Editing a minibinder against an Imm33-like domain-containing protein

The starting design was a helical minibinder of 72 residues, modelled against a bacterial Imm33-like domain-containing protein. All structures here were computed, and the effects on binding are estimates that no experiment has tested.

Target sequence: MCQAQRVDPALPLDGEKAGIALATLDQAPLNGLRHRPEAGTSGWYIWGGTALSEAPDIFDPLHHHHLPEYCPAALPFLALPPGWRFLIAPGQVDIWFDPALLGDGEEARLP

Starting design: NAKKEYKEKLELAKKALNSGYSKYSIQSIIRYIQYFLVRQGLMSKDKMENASTRKANKEALKEDIKILEEVL

A model of the two together, with the target as the first chain:
């Protein structure tokens, strides 16, 4: 768990899926955010770099048990509950809470 | 050397300001730039934590641009 202070872990289930922009993972920074889980997803969305478009097919569904193969750098953060975000770059390991991810009036811009 | 990194962050902020990127990607870009500014002593950590809100994206980018242009 990346932050021990008063954050209850919410470990994704192996059969749940993350949305991951596989074509971008070789770019820095590595970004992640967690929406509320729905329809077989953990709520995690993960992408690399600084140029993520709003294209509807940018994220591929990936079962969590495959993540170690494709994106091992994200593993330490995956127990962060819905509403949390991370950013990893050389010299930067950063997590923060974004309450807007939990709002019911906000349309998802990520798939 | 150091000027190259400032120029890269400036170009990134300008590109994000005029982009069709998702709002969450823009927020990550702001976080990435502002963490760099804090390390350079050009922004306080408290201000960085305040600039993470969705409603502040364009204003945060414009402030980042102003800081970077003054250094360059």
């Amino acid at each position: 768990m990346c932050q021990a202070q008063r954050v209850d872990p919410a470990l994704p289930l192996d059969g749940e899926k993350a949305g991951i922009a596989l074509a971008t993972l070789d770019q820095a920074p590595l970004n992640g955010l967690r929406h509320r889980p729905e329809a077989g997803t953990s709520g995690w969305y993960i992408w690399g770099g600084t140029a993520l478009s709003e294209a509807p097919d940018i994220f591929d569904p990936l079962h969590h048990h495959h993540l170690p193969e494709y994106c091992p750098a994200a593993l330490p953060f995956l127990a962060l509950p819905p509403g949390w975000r991370f950013l990893i770059a050389p010299g930067q390991v950063d997590i923060w809470f974004d309450p807007a991810l939990l709002g019911d009036g906000e349309e998802a811009r990520l798939p | 050397n150091a000027k190259k990194e400032y120029k890269e962050k400036l170009e990134l902020a300008k590109k994000a300001l005029n982009s069709g990127y998702s709002k969450y990607s823009i927020q990550s870009i702001i976080r990435y730039i502002q963490y760099f500014l804090v390390r350079q002593g050009l922004m306080s950590k408290d201000k960085m934590e305040n600039a993470s809100t969705r409603k502040a994206n364009k204003e945060a980018l414009k402030e980042d641009i102003k800081i970077l242009e003054e250094v360059l």

The binder lay with its second helix against the target. Its Tyr24 rested on target Leu33, His35, Arg85 and Leu101, and that arginine made hydrogen bonds with binder Gln27, Ser28 and the Tyr24 backbone. Further along, binder Arg31 formed a salt bridge with target Asp94, while binder Tyr32 covered target Pro29, Thr50, Leu87 and Ala89. In the preceding loop, binder Ser22 paired backbone to backbone with target Leu52. Each variant was made from, and compared with, the best design so far, called the incumbent.

1. Ser25 to Gly and Arg31 to Leu, both in the second helix, decreased predicted affinity. Leucine kept contact with target Asp94 and Trp96 and added Leu87, but could not form the salt bridge. Glycine only grazed the target and tends to loosen helices, so either edit could have been responsible.

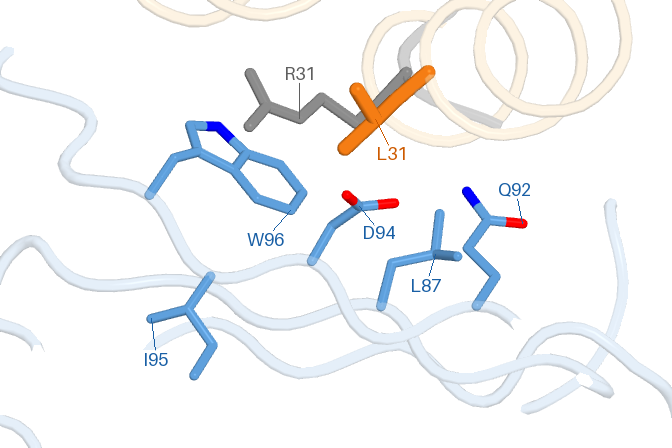
Arg31 to Leu near target Leu87, Asp94 and Trp96, with the old side chain gray, the new one orange and target residues blue. The close-ups each come from a single predicted structure, whose polar contacts are dashed; the text counts only contacts that most of the models share.

2. With Tyr24 to Lys, the modelled interface deteriorated sharply, and the binder could not be placed reliably. A flexible, positive side chain was probably a poor substitute for a ring lying against target Leu33, Leu101 and the positive Arg85.

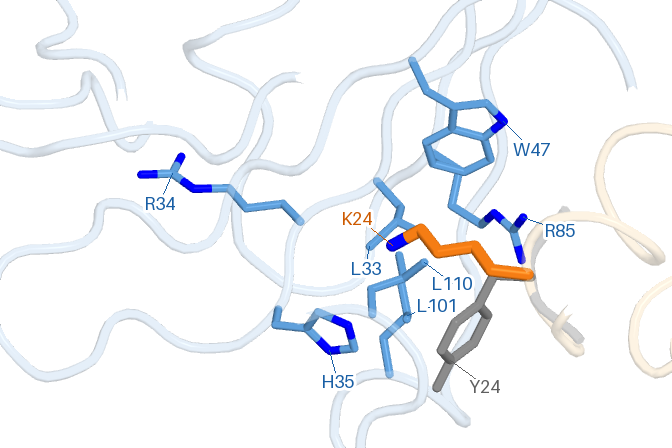
Tyr24 to Lys, overlaid on the earlier pose, with target Leu33, His35, Arg85 and Leu101.

3. Ile29 to Arg was predicted to diminish binding greatly. Isoleucine had leaned on target Thr50 from the middle of the second helix, and the variant had no dependable binding position. This spot may have had little room for a long, charged group.

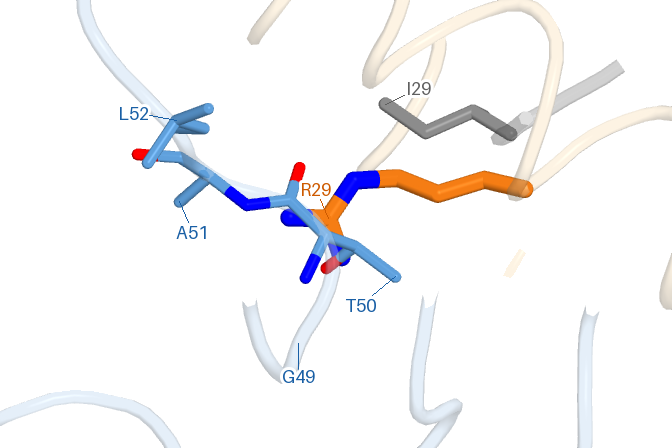
Ile29 to Arg, overlaid on the earlier pose, beside target Thr50, Ala51 and Leu52.

4. Ser28 to Thr and Arg39 to Gln brought a large decrease in predicted affinity. Threonine kept the hydrogen bond to target Arg85, added one to Asn31 and touched Leu87, while binder position 39 still only brushed target Gly91. These contacts did not explain the loss.

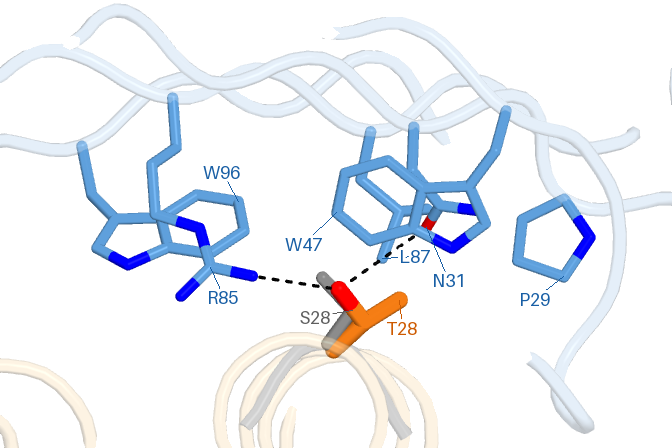
Ser28 to Thr among target Asn31, Arg85 and Leu87.

5. Tyr24 to His and Arg39 to Gln improved the modelled interface. Histidine gave up target His35 and Leu101 but kept Leu33 and the backbone bond to Arg85, reached Pro111 and hydrogen-bonded to the Glu107 backbone. This time binder Gln39 bonded to the backbone of target Gly91. New polar anchors at both ends of the helix may have helped, though their shares could not be separated. Both edits were carried forward in the new incumbent.

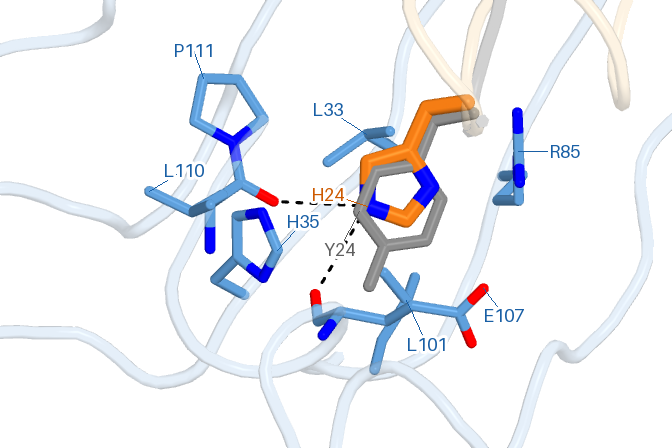
Tyr24 to His with target Leu33, Arg85, Glu107 and Pro111.

6. After Ser25 to Ala, predicted affinity decreased steeply and no trustworthy pose emerged. Serine had only skimmed target Trp47, Thr50, Ala51 and Leu52. Since alanine lacks just the hydroxyl, that polar group may have mattered more than its light contacts suggested.

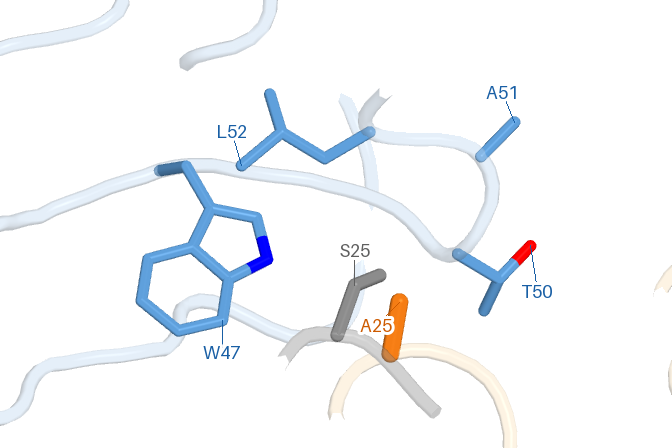
Ser25 to Ala, overlaid on the earlier pose, near target Trp47, Thr50 and Leu52.

7. His24 to Tyr with Ser25 to Asn left predicted affinity about the same. Tyrosine regained target His35 and Leu101 but lost the bond to Glu107. Asparagine hydrogen-bonded to target Trp47 and the backbones of Thr50 and Leu52. Gains and losses may have cancelled, and the incumbent stayed.

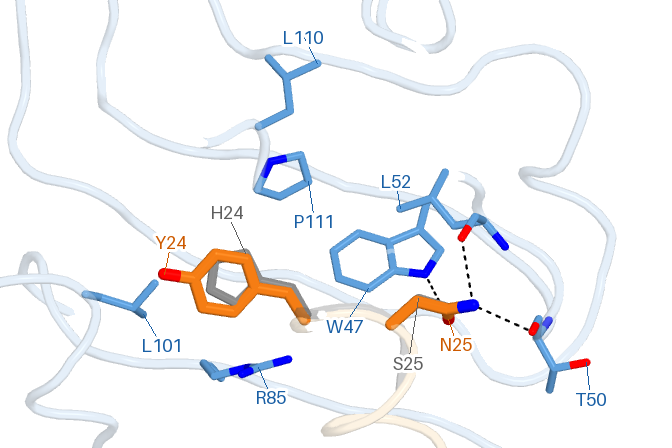
His24 to Tyr and Ser25 to Asn with target Trp47, Thr50, Leu52 and Leu101.

8. Ile29 to Leu and Tyr32 to Arg made the modelled interface deteriorate severely, leaving the binder's placement uncertain. The tyrosine had covered target Pro29, Leu87, Ala89 and Gln92, a largely nonpolar patch that probably suited arginine poorly. Reshaping the side chain against target Thr50 could also have contributed.

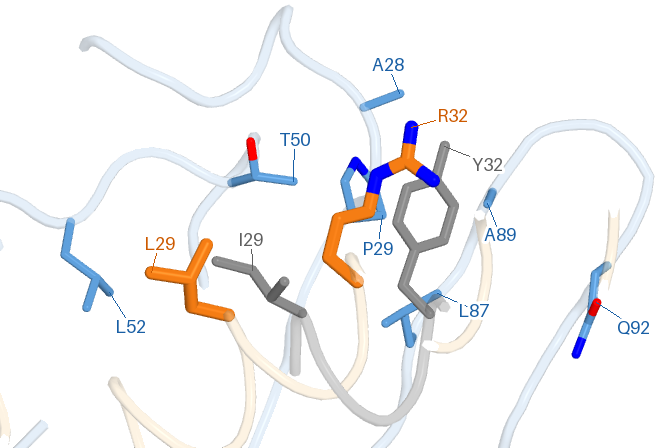
Tyr32 to Arg and Ile29 to Leu near target Pro29, Thr50, Leu87 and Ala89.

9. Lys9 to Phe, in the first helix, and Ser25 to Phe were predicted to diminish binding greatly. No reliable complex resulted. Lys9 had made no lasting target contact, which cast suspicion on the loss of serine's hydroxyl, although a greasy ring at position 9 might have disturbed the binder itself.

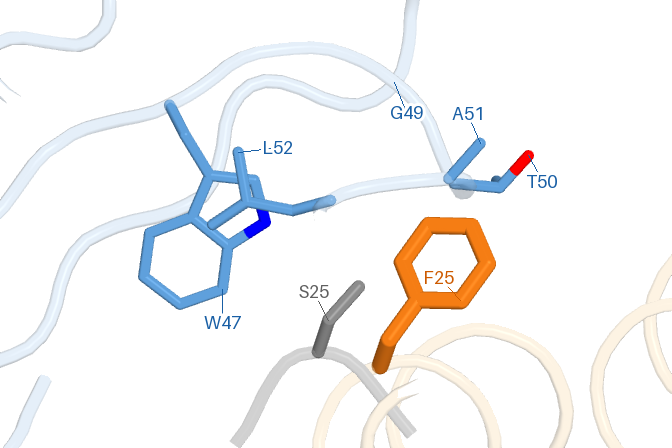
Ser25 to Phe, overlaid on the earlier pose, beside target Trp47, Thr50 and Leu52.

10. Ser25 to Tyr alone made little difference to predicted affinity and was not kept. The ring lay against target Trp47, Leu52, Phe59 and Pro111, but binder Ser22 lost its backbone pairing with target Leu52. Position 25 could therefore accept bulk, perhaps provided that it came with a polar group.

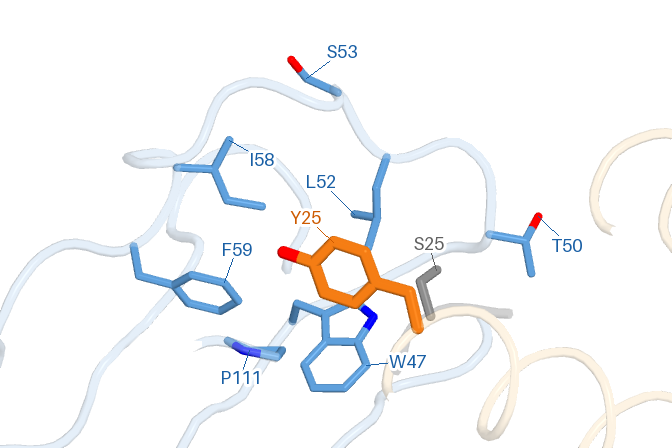
Ser25 to Tyr among target Trp47, Leu52, Phe59 and Pro111.

11. With His24 to Tyr and Gln27 to His, predicted affinity held roughly level, and the incumbent remained. Where glutamine had scarcely reached target Arg85, histidine lay against Arg85 and Trp96 and hydrogen-bonded to Arg85 and Asp98. Tyrosine bonded to the backbone of target Ala100 in place of Glu107, and binder Ser22 switched from target Leu52 to Pro111. One edit may have offset the other.

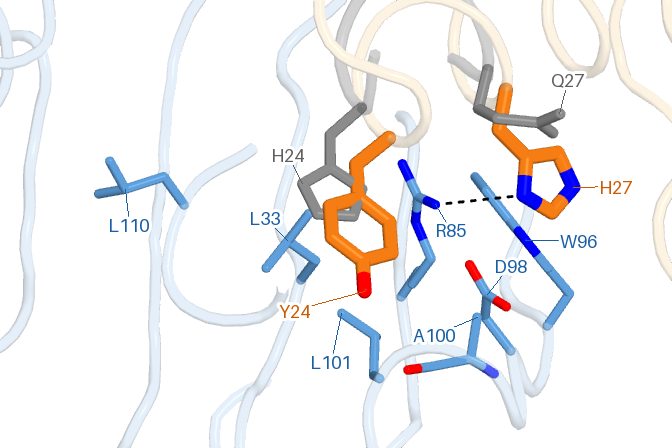
His24 to Tyr and Gln27 to His with target Arg85, Trp96, Asp98 and Ala100.

12. Tyr21 to Asn and Gln39 to Glu sharply decreased predicted affinity. In the loop, position 21 shifted from target Ala51 to Glu54, and binder Ser22 let go of target Leu52. Glutamate lost the bond to the target Gly91 backbone, plausibly because it lacks glutamine's hydrogen-bond donor. Either loss could have mattered.

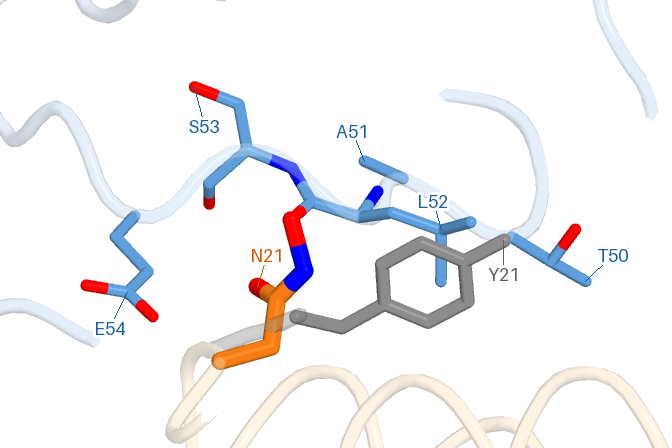
Tyr21 to Asn beside target Ala51, Leu52 and Glu54.

13. Under Ser22 to Phe and His24 to Leu, the modelled interface deteriorated greatly. Phenylalanine still touched target Glu54, but the backbone pairing with Leu52 disappeared. Leucine found nonpolar partners in target Leu33, Leu101 and Leu110, yet lost histidine's bond to Glu107. The new packing apparently did not repay the missing hydrogen bonds.

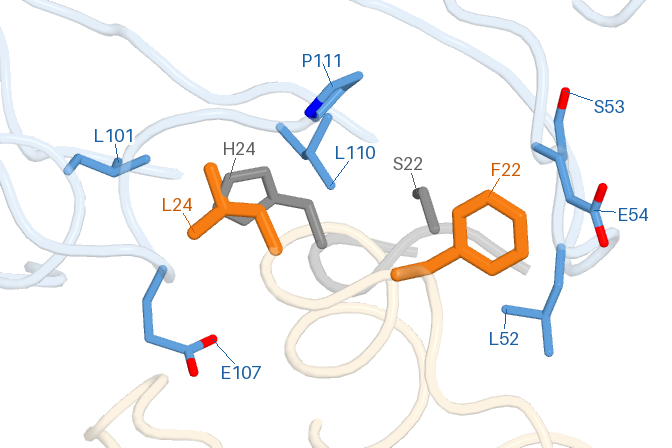
His24 to Leu and Ser22 to Phe with target Leu52, Glu54, Leu101 and Glu107.

14. Tyr21 to Val with Tyr32 to Gln was predicted to diminish binding. Valine touched target Ala51 and Leu52, although binder Ser22 lost its backbone bond. Glutamine kept only target Pro29, giving up Leu87, Ala89 and Gln92, which again suggested that this patch suited a broad ring.

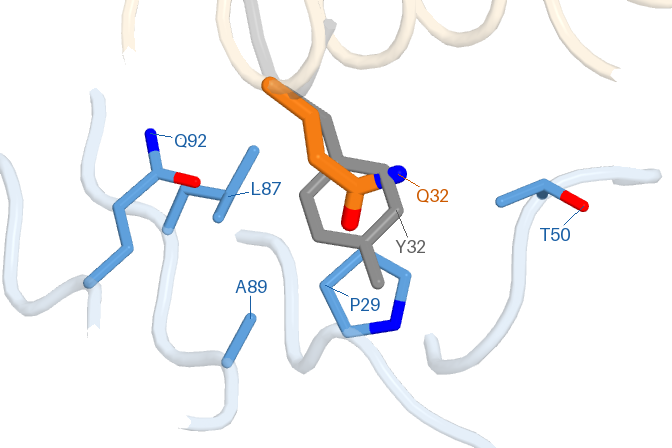
Tyr32 to Gln near target Pro29, Leu87, Ala89 and Gln92.

15. Ser25 to Tyr combined with Tyr35 to Gly caused a large decrease in predicted affinity, with no dependable pose. Because the first edit had been neutral alone, the glycine was the likelier cause. It removed a ring that had rested on target Gln92 and Asp94, and may also have weakened the helix.

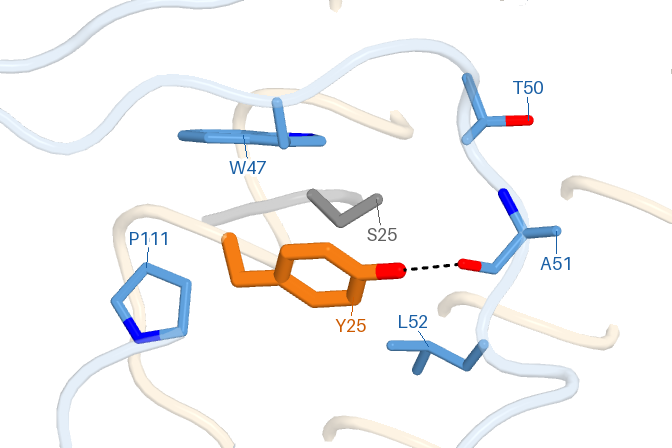
Ser25 to Tyr near target Trp47, Leu52 and Pro111.

16. Tyr32 to Glu and Arg54 to Glu made the modelled interface deteriorate drastically, and the binder's position became unclear. From the third helix, Arg54 had formed salt bridges with target Asp98 and Glu107, despite lying near target Arg85. Reversing its charge probably repelled those acids, while the other edit brought charge to the nonpolar patch.

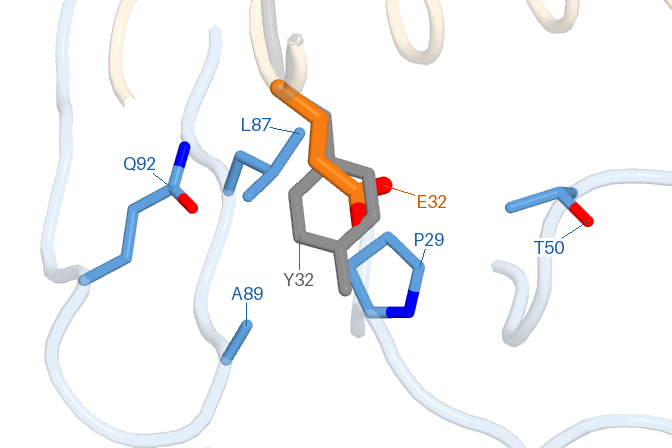
Tyr32 to Glu, overlaid on the earlier pose, with target Pro29, Leu87 and Ala89.

17. Gln27 to His by itself was predicted to boost binding, and this variant became the incumbent. A glancing contact with target Arg85 gave way to packing against Arg85 and Trp96 and a hydrogen bond to Trp96. A flat, polar ring probably suited these flat side chains. Binder Lys23 also reached target Glu107, and binder Ser22 traded target Leu52 for Pro111. Variant 11 differed only in having Tyr24, so histidine appeared the better choice there alongside His27.

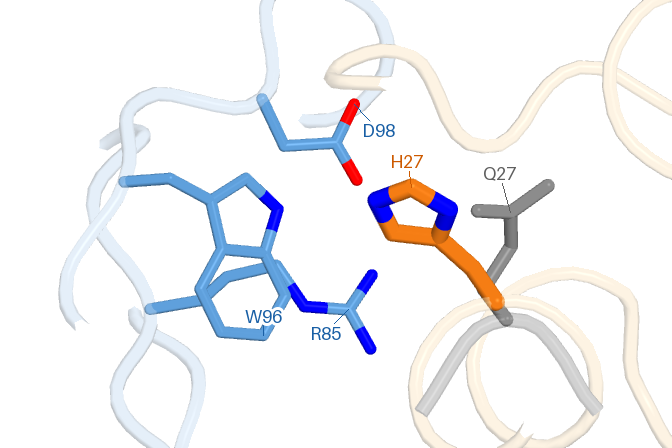
Gln27 to His with target Arg85, Trp96 and Asp98.

18. Following Ser28 to Leu and Ala51 to Ile, predicted affinity decreased greatly. The binder adopted a different pose, in which leucine met target residues including Tyr45, Phe59 and Pro61. Serine's bond to target Arg85 was gone, as was the contact between binder loop position 51 and target Pro99. Leucine may have been too large for the original site, but its effect was not isolated.

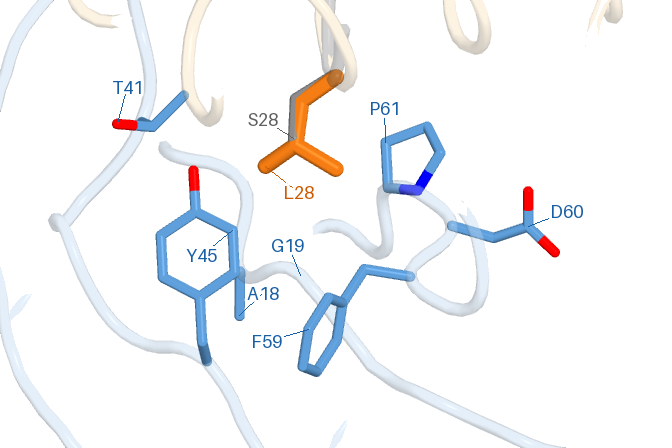
Ser28 to Leu, with the old binder overlaid on the new pose, near target Tyr45, Phe59 and Pro61.

19. Arg31 to Glu with Ser52 to Ile was predicted to diminish binding severely, and no convincing complex formed. Arginine had paired with target Asp94 and lain on Trp96, so glutamate would have set acid against acid. In the binder's later loop, isoleucine removed the hydroxyl that had bonded to target Asp98.

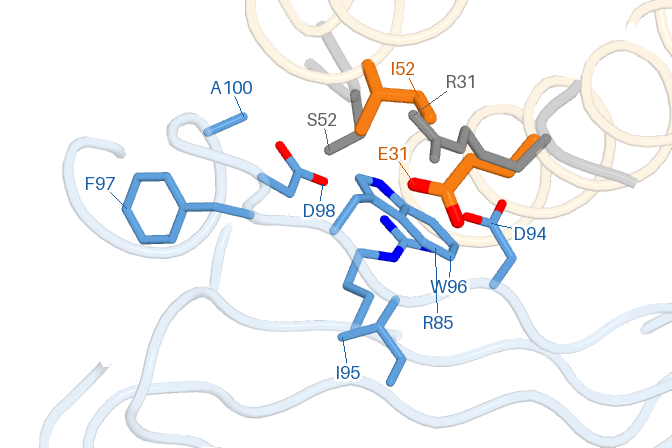
Arg31 to Glu and Ser52 to Ile, overlaid on the earlier pose, with target Asp94, Trp96 and Asp98.

The best design overall was variant 17, carrying Tyr24 to His, Gln27 to His and Arg39 to Gln. Its interface was modelled with confidence and was greatly improved over the start.

Final design: NAKKEYKEKLELAKKALNSGYSKHSIHSIIRYIQYFLVQQGLMSKDKMENASTRKANKEALKEDIKILEEVL

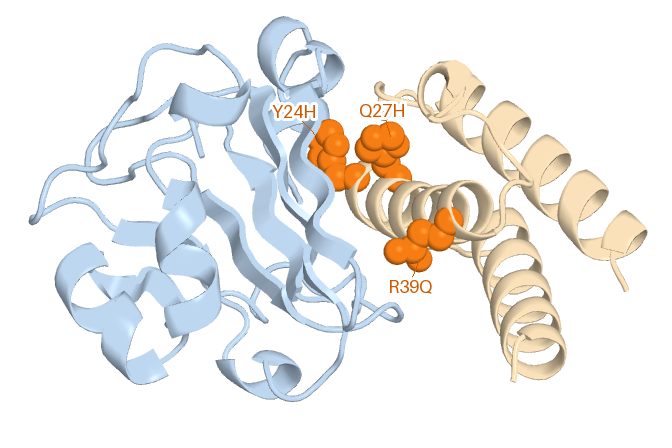
The final complex, with the target pale blue, the binder pale orange and the side chains that differ from the start as orange spheres.

Against this target, the predictions favored a binder whose second helix carried the interface. They preferred histidine at position 27, against target Arg85 and Trp96, and at position 24, where it combined packing with hydrogen bonds to the target backbone, finally at Ala108 and Leu110. Binder Gln39 bonded to target Gly91, though it was never tested alone. Position 25 seemed to need a polar group more than a particular size.

The predictions also favored keeping the binder's aromatic Tyr32 and Tyr35, nonpolar Ile29, small Ser28 and loop residues Tyr21, Ser22 and Ser52, with Arg31 and Arg54 facing target acids. Most of that evidence came from paired edits. They argued against placing charge at positions 24, 29 or 32, turning those arginines into acids, or trading hydrogen bonds for nonpolar bulk.